Q: The target is ferritin from Thermotogae.

Target sequence: MISKRLVDAINDQIKAEFESASLYLSMAIWSARNSFFGAENFFIKQAEEEKEHAMKFVKYLLEVDAQPIMPELSKPYSDFSSLQDVFKRGLEHEKLVTSRINDLVKLSDEDEDYATNDFLQWYVTEQVEEEKSFRDIVRRLEIVKESAAGILRIDDNLAQR

Starting minibinder: KKKEKKKEKKKKRKKKYKKEFEEFLKYFEEWLKENGIDVNSPAAKYFLKFWKDWFEELLELLN

Structure prediction before any mutation:
């Protein structure tokens, strides 16, 4: 039987995934307003993935006869200064999510909850890919610096997500 | 009796979730205005639909 503290931690994670979707929609809005239509597409799809991550947790709680809780949300950050700023903040956000997933894994291990530990491994692998994706984009933006042509070329590549 | 108590608990929970979602949508609409986006525009309708679709999916699972 899954522990109450692990159920509570997973519900906190469901909230975090919802907030990730909210943040990425904020980045999509900013991108569109600044004519970065590739980044807009990228963040819309990223937001859809965060929704899927949240719902995977919800379905797991139901499978283990626990109660998912509707999360409370606040306004996402929206005062981005550049495309570089947006992706740097995205990378830092994904690093925080990785830390949260690692904490869940640690908690499941302390509880000797093997089913939940196994379930969480999907998120462990996913976070490696999420961080790599954002890190690669941040690095490419650093290469082109302030070059408008370089930035727009990267934006065109983002549209292919 | 036990069955009726479970149904009433689900109904109360569903009602609470709808209220919380309505408050979130109001909050999100205010956020869109703060960012200069007309809440009746096609863009705003797209983003509001994202949340409505997500909520409906979640509500079905919690029902």
């Amino acid at each position: 039987m899954i522990s109450k503290r692990l159920v509570d931690a997973i519900n906190d994670q469901i909230k975090a995934e919802f907030e990730s979707a909210s943040l990425y929609l904020s980045m999509a809005i900013w991108s569109a307003r600044n004519s970065f239509f590739g980044a807009e597409n990228f963040f819309i799809k990223q937001a859809e993935e965060e929704k899927e991550h949240a719902m995977k947790f919800v379905k797991y709680l139901l499978e283990v006869d626990a109660q998912p809780i509707m999360p409370e949300l606040s306004k996402p950050y929206s005062d981005f200064s550049s495309l570089q700023d947006v992706f740097k903040r995205g990378l830092e956000h994904e690093k925080l999510v990785t830390s949260r997933i690692n904490d869940l894994v640690k908690l499941s291990d302390e509880d000797e909850d093997y089913a939940t530990n196994d379930f969480l491994q999907w998120y462990v692998t996913e976070q490696v890919e999420e961080e790599k994706s954002f890190r690669d984009i941040v690095r490419r933006l650093e290469i082109v610096k302030e070059s408008a042509a370089g930035i727009l070329r990267i934006d065109d590549n983002l549209a292919q997500r | 009796k036990k069955k009726e108590k479970k149904k009433e608990k689900k109904k109360k929970r569903k009602k609470k979730y709808k209220k919380e979602f309505e408050e979130f949508l109001k909050y999100f609409e205010e956020w869109l205005k703060e960012n200069g986006i007309d809440v009746n525009s096609p863009a705003a309708k797209y983003f509001l639909k994202f949340w409505k679709d997500w909520f409906e999916e979640l509500l079905e699972l919690l029902n």

A: All structures and binding changes here are computed predictions, not measurements.

Q: Does changing the binder's Tyr27 to Lys and Trp31 to Tyr help or hurt?

A: It hurts predicted binding. In the first helix, Tyr27 lies against target Ser74 and Lys75, while Trp31 spans target Ser26, Ile29, Lys75, Pro76 and Ser78. The mutant cannot be placed reliably, so lost aromatic coverage is only a possible cause.

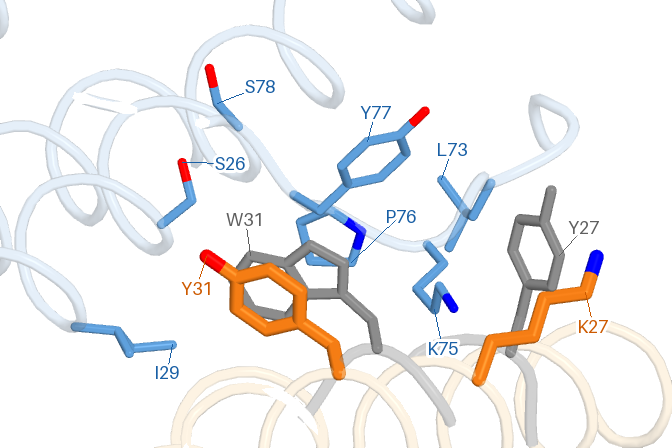
Tyr27 to Lys and Trp31 to Tyr, with old side chains gray, new ones orange, and target residues including Ile29 and Lys75 blue. Each close-up shows one of several predicted models, with close polar atoms joined by dashes; the text counts only contacts that most of the models share.

Q: If the template, meaning the best design so far, acquires Phe24 to Tyr and Phe55 to Leu, which way does binding move?

A: Downward, most likely. Binder Phe24 meets target Phe18 and Leu73, and binder Phe55 meets target Met70. An added hydroxyl or a lost ring might disturb this nonpolar patch, but the mutant's position is uncertain.

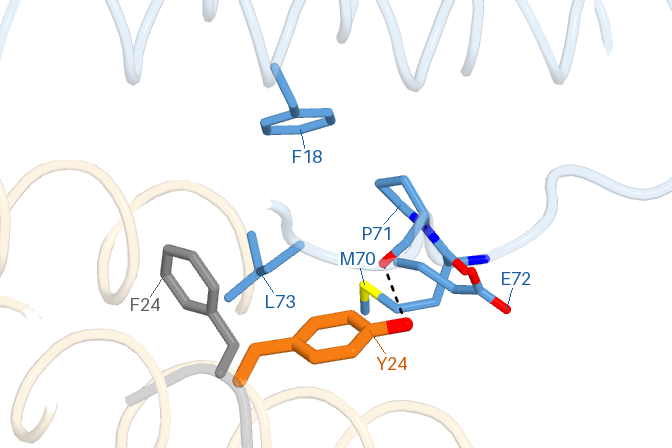
Phe24 to Tyr beside target Phe18 and Leu73.

Q: True or false: Phe47 to Ala with Leu62 to Val boosts affinity.

A: True, predicted affinity rises, and this becomes the template. In the second helix, Ala47 only grazes target Leu25 and Ile29, where the ring rested, but binder Tyr46 now reaches that leucine. Val62 keeps target Pro68 and adds a backbone hydrogen bond to target Gln67. Less bulk may let the helix settle, though either substitution could be responsible.

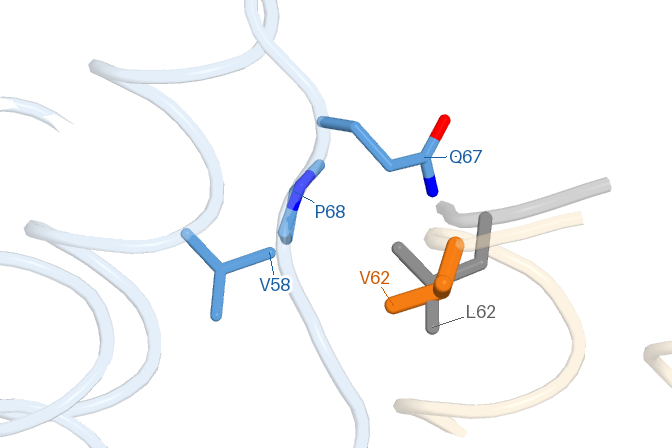
Leu62 to Val beside target Val58, Gln67 and Pro68.

Q: Is Glu23 to Lys with Trp54 to Met likely to strengthen binding?

A: Yes, that is the prediction, and both carry forward. Lys23 forms a salt bridge with target Glu72, where glutamate had no stable partner. Flexible Met54 retains target Phe18, Lys51 and Met55 but gives up target Ala21 and Ala54. Binder Tyr17 also gains hydrogen bonds to target Gln67 and the Pro68 backbone, which may contribute.

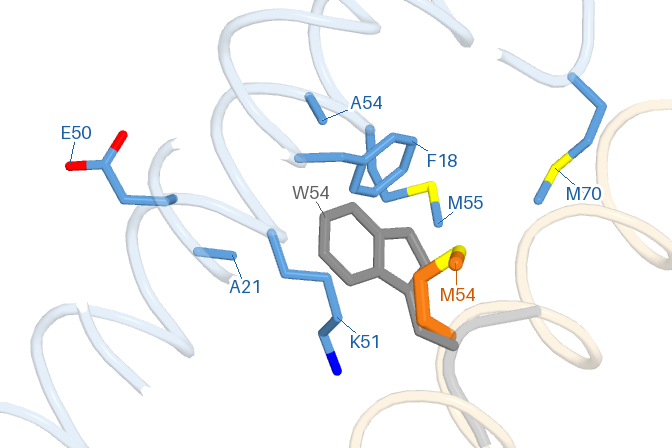
Trp54 to Met among target Phe18, Lys51 and Met55.

Q: Is binding preserved with Phe24 to Asp and Phe50 to Trp?

A: No, it is predicted to fall sharply. The template's Phe24 touches target Leu73, and its Phe50 nests among target Ala21, Leu25, Ala47, Glu48 and Lys51. Charge beside a leucine or an oversized ring could be costly, but no dependable complex emerges to show which.

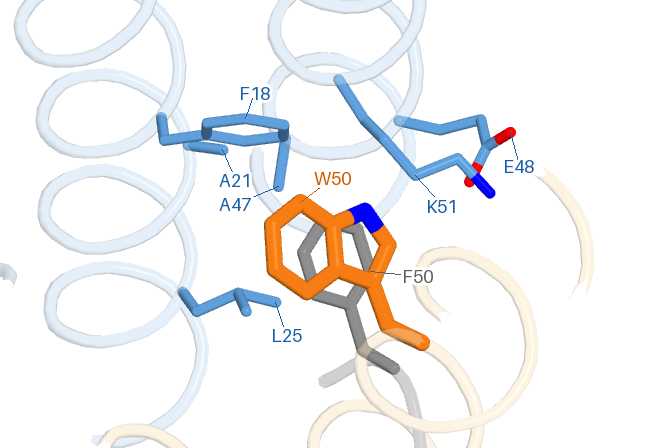
Phe50 to Trp among target Ala21, Leu25 and Lys51.

Q: Briefly, how do Ser41 to Phe and Phe55 to Tyr change binding?

A: They boost modelled binding and join the template. In the binder's loop, Ser41 has no lasting contact, whereas Phe41 rests on target Ala32 and Arg33. Neither side chain at binder position 55 steadily engages the target. The loop contact is thus a plausible explanation, though not an isolated one.

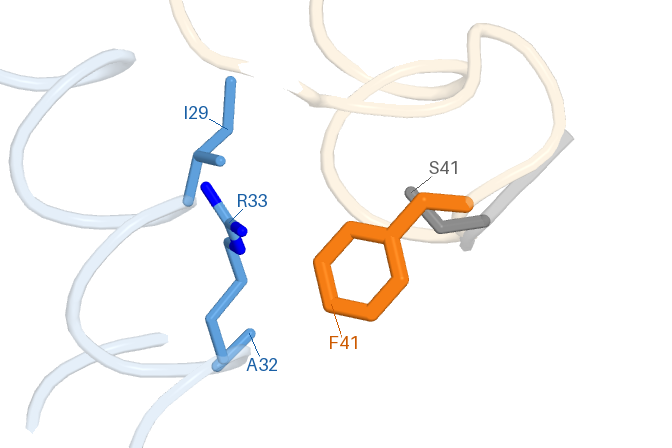
Ser41 to Phe beside target Ile29, Ala32 and Arg33.

Q: Does Glu57 to Asp with Leu58 to Ile help or hurt?

A: It hurts, by prediction. The shorter Asp57 keeps the salt bridge to target Lys51 but loses target Met55, while Ile58 trades target Val58 for Phe18. Binder Met54 and Val62 also lose contacts, suggesting a looser fit along this end of the helix.

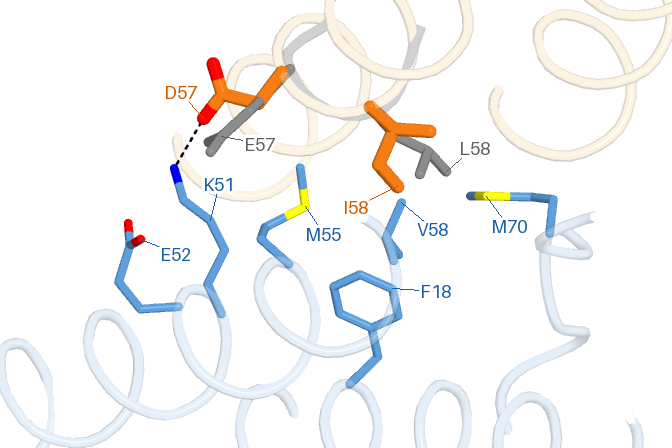
Glu57 to Asp and Leu58 to Ile near target Lys51, Met55 and Val58.

Q: Suppose the template acquires Ala43 to Ile and Ala47 to Phe. Where does binding go?

A: Far downward, most likely. Ile43 adds target Ile44 and Phe47 regains target Ile29, but binder Phe41 leaves target Ala32 and Arg33, and binder Glu57 loses its salt bridge. Bulk here may pry other contacts apart.

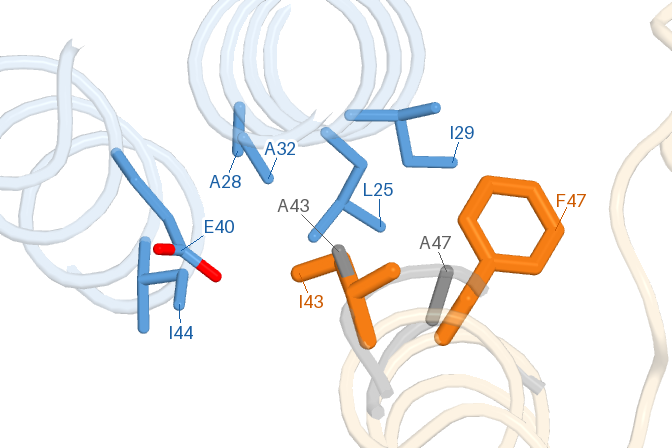
Ala43 to Ile and Ala47 to Phe near target Leu25, Ile29 and Ile44.

Q: True or false: Leu32 to Met with Ala44 to Glu raises affinity.

A: False; predicted affinity drops steeply. Both original residues merely brush target Ile29, and the mutant has no trustworthy placement, so the contacts don't explain the loss.

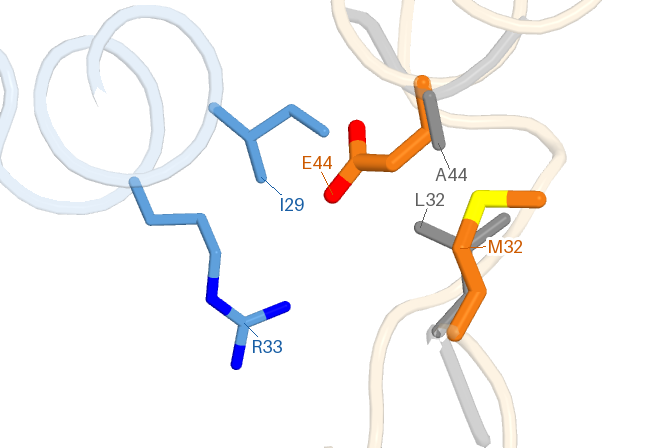
Leu32 to Met and Ala44 to Glu near target Ile29 and Arg33.

Q: Are Phe28 to Val and Glu57 to Lys likely to strengthen binding?

A: No, they are expected to weaken it greatly. Val28 loses a faint contact with target Ser22, and position 57 switches its salt bridge from target Lys51 to Glu52. Binder Tyr27 and Leu61 also lose contacts. The new charge pair may be a poor replacement, or the missing ring may have supported the binder's fold.

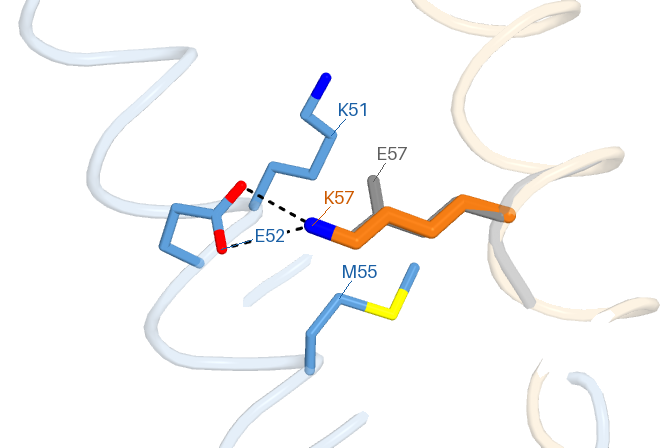
Glu57 to Lys beside target Lys51, Glu52 and Met55.

Q: Does the mutant with Tyr27 to Phe and Ala43 to Pro preserve binding?

A: Yes, predicted binding is essentially level, so the template stays. Phe27 keeps target Ser74 and Lys75, suggesting the hydroxyl is dispensable. Compact Pro43 keeps target Ile29 and adds Ala32, near the start of the binder's second helix, where proline is generally easier to accommodate.

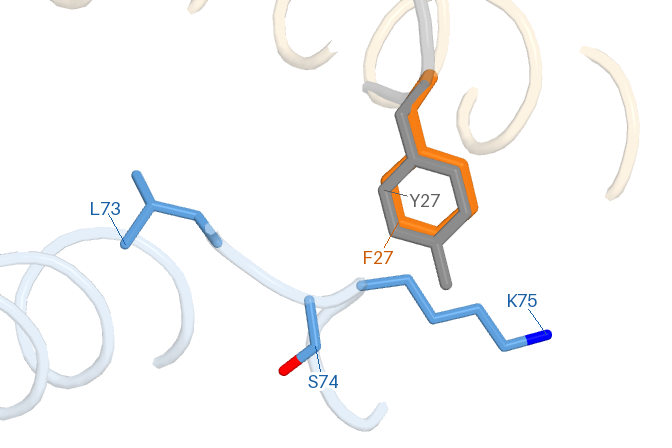
Tyr27 to Phe beside target Leu73, Ser74 and Lys75.

Q: What do Tyr17 to His and Trp51 to Met do to binding?

A: They erode computed binding. His17 still touches target Met70 but lacks tyrosine's hydrogen bonds. Met51 holds target Ser22 and Leu25 but loses Phe18 and Leu73, which the broad tryptophan ring also covers. Either loss could matter.

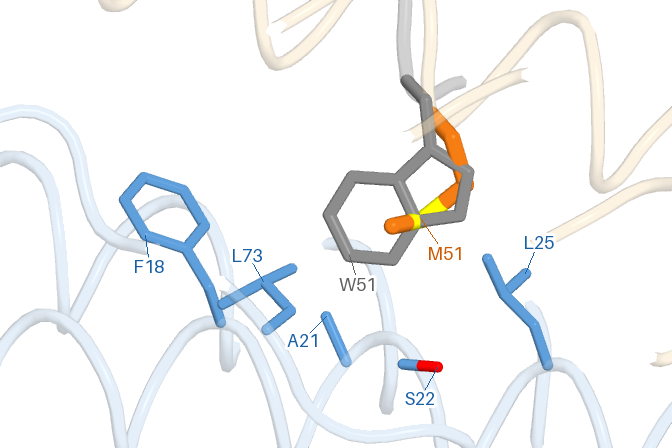
Trp51 to Met among target Phe18, Ser22, Leu25 and Leu73.

Q: Do Tyr17 to Phe and Leu61 to His help or hurt?

A: They are predicted to hurt. Without the hydroxyl, Phe17 keeps target Met70 but cannot hydrogen-bond to target Gln67 or Pro68. His61 exchanges target Lys59 for Leu62 and sets a polar ring against target Met55 and Val58, which may suit leucine better.

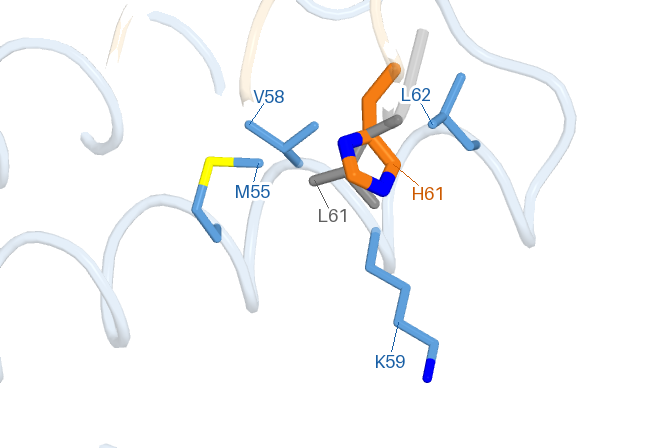
Leu61 to His beside target Met55, Val58, Lys59 and Leu62.

Q: If the template takes on Phe28 to Tyr and Phe50 to Leu, which way does binding move?

A: Downward, the prediction says. Tyr28 adds only glancing contacts with target Leu25 and Ile29. Leu50 keeps target Ala47, Glu48 and Lys51 but no longer reaches Ala21 or Leu25, so it may underfill that pocket.

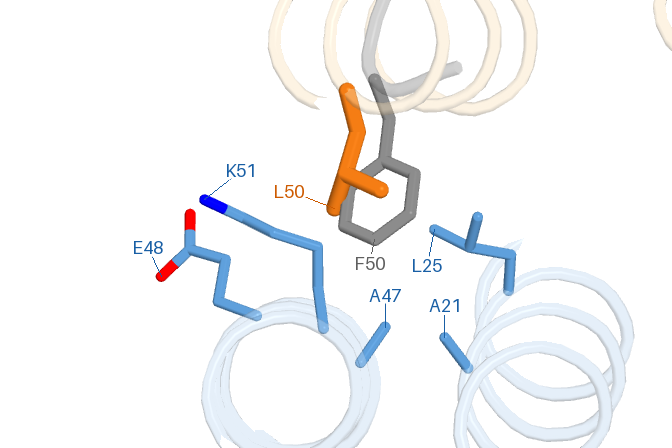
Phe50 to Leu among target Ala21, Leu25 and Glu48.

Q: True or false: Glu20 to Gln with Phe50 to Val increases affinity.

A: False; modelled affinity is far lower. Gln20 stays against target Met70 and adds a hydrogen bond to its backbone, but Val50 retains only target Leu25. The largely vacated pocket probably outweighs the new bond.

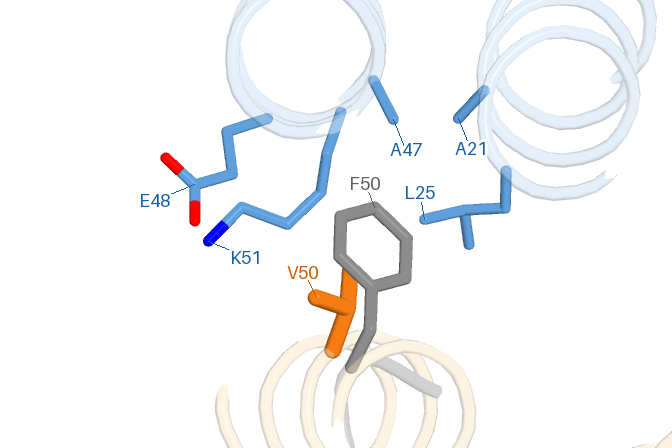
Phe50 to Val among target Leu25, Ala47 and Lys51.

Q: Is Ala43 to Ile with Glu57 to Tyr likely to tighten binding?

A: No, much weaker binding is expected. Tyr57 replaces the salt bridge to target Lys51 with a hydrogen bond to target Lys59. Ile43 extends beyond target Ile29 to Ala28, Glu40 and Ile44, yet binder Phe41 again loses its partners. That recurrence suggests isoleucine displaces the loop, though it never appears alone.

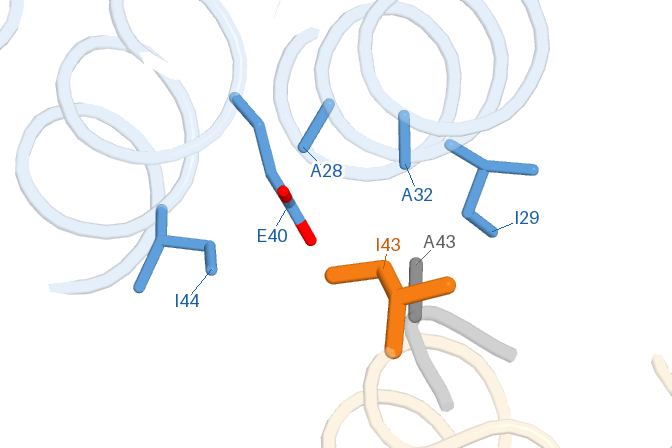
Ala43 to Ile among target Ala28, Ile29, Glu40 and Ile44.

Q: Which design comes out best overall?

A: The template carrying Glu23 to Lys, Ser41 to Phe, Phe47 to Ala, Trp54 to Met, Phe55 to Tyr and Leu62 to Val. Its predicted binding is far better than the starting design's, and its interface is modelled with confidence.

Final sequence: KKKEKKKEKKKKRKKKYKKEFEKFLKYFEEWLKENGIDVNFPAAKYALKFWKDMYEELLELVN

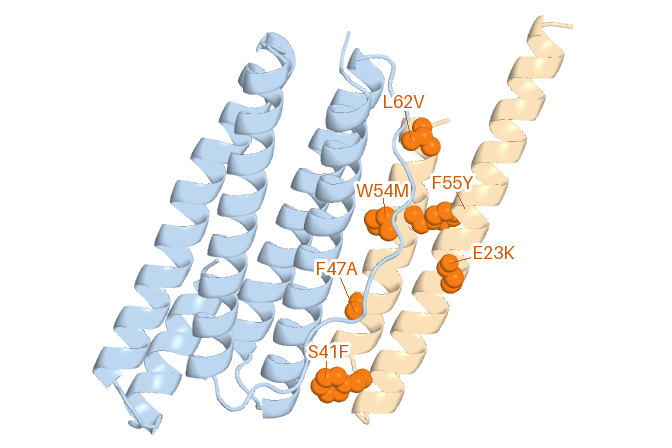
The final complex, with the target pale blue, the binder pale orange and the substituted side chains as orange spheres.

Q: What does this target want from a binder?

A: The predictions favor an aromatic core: binder Phe50 and Trp51 around target Leu25, Trp31 between target Ile29 and Pro76, and rings at binder positions 24 and 27 along target Leu73 to Lys75. They also favor nonpolar Met54, Leu58 and Leu61 around target Met55, with Val62 on target Pro68.

At the edges, they favor Tyr17 hydrogen-bonding to target Gln67 and Pro68, Glu57 pairing with target Lys51, and Phe41 on target Ala32 and Arg33. They argue against bulk at binder positions 43 and 47, resizing Phe50, removing Tyr17's hydroxyl, and shortening or replacing the acid at 57. Because the substitutions come in pairs, each single-position preference remains an inference.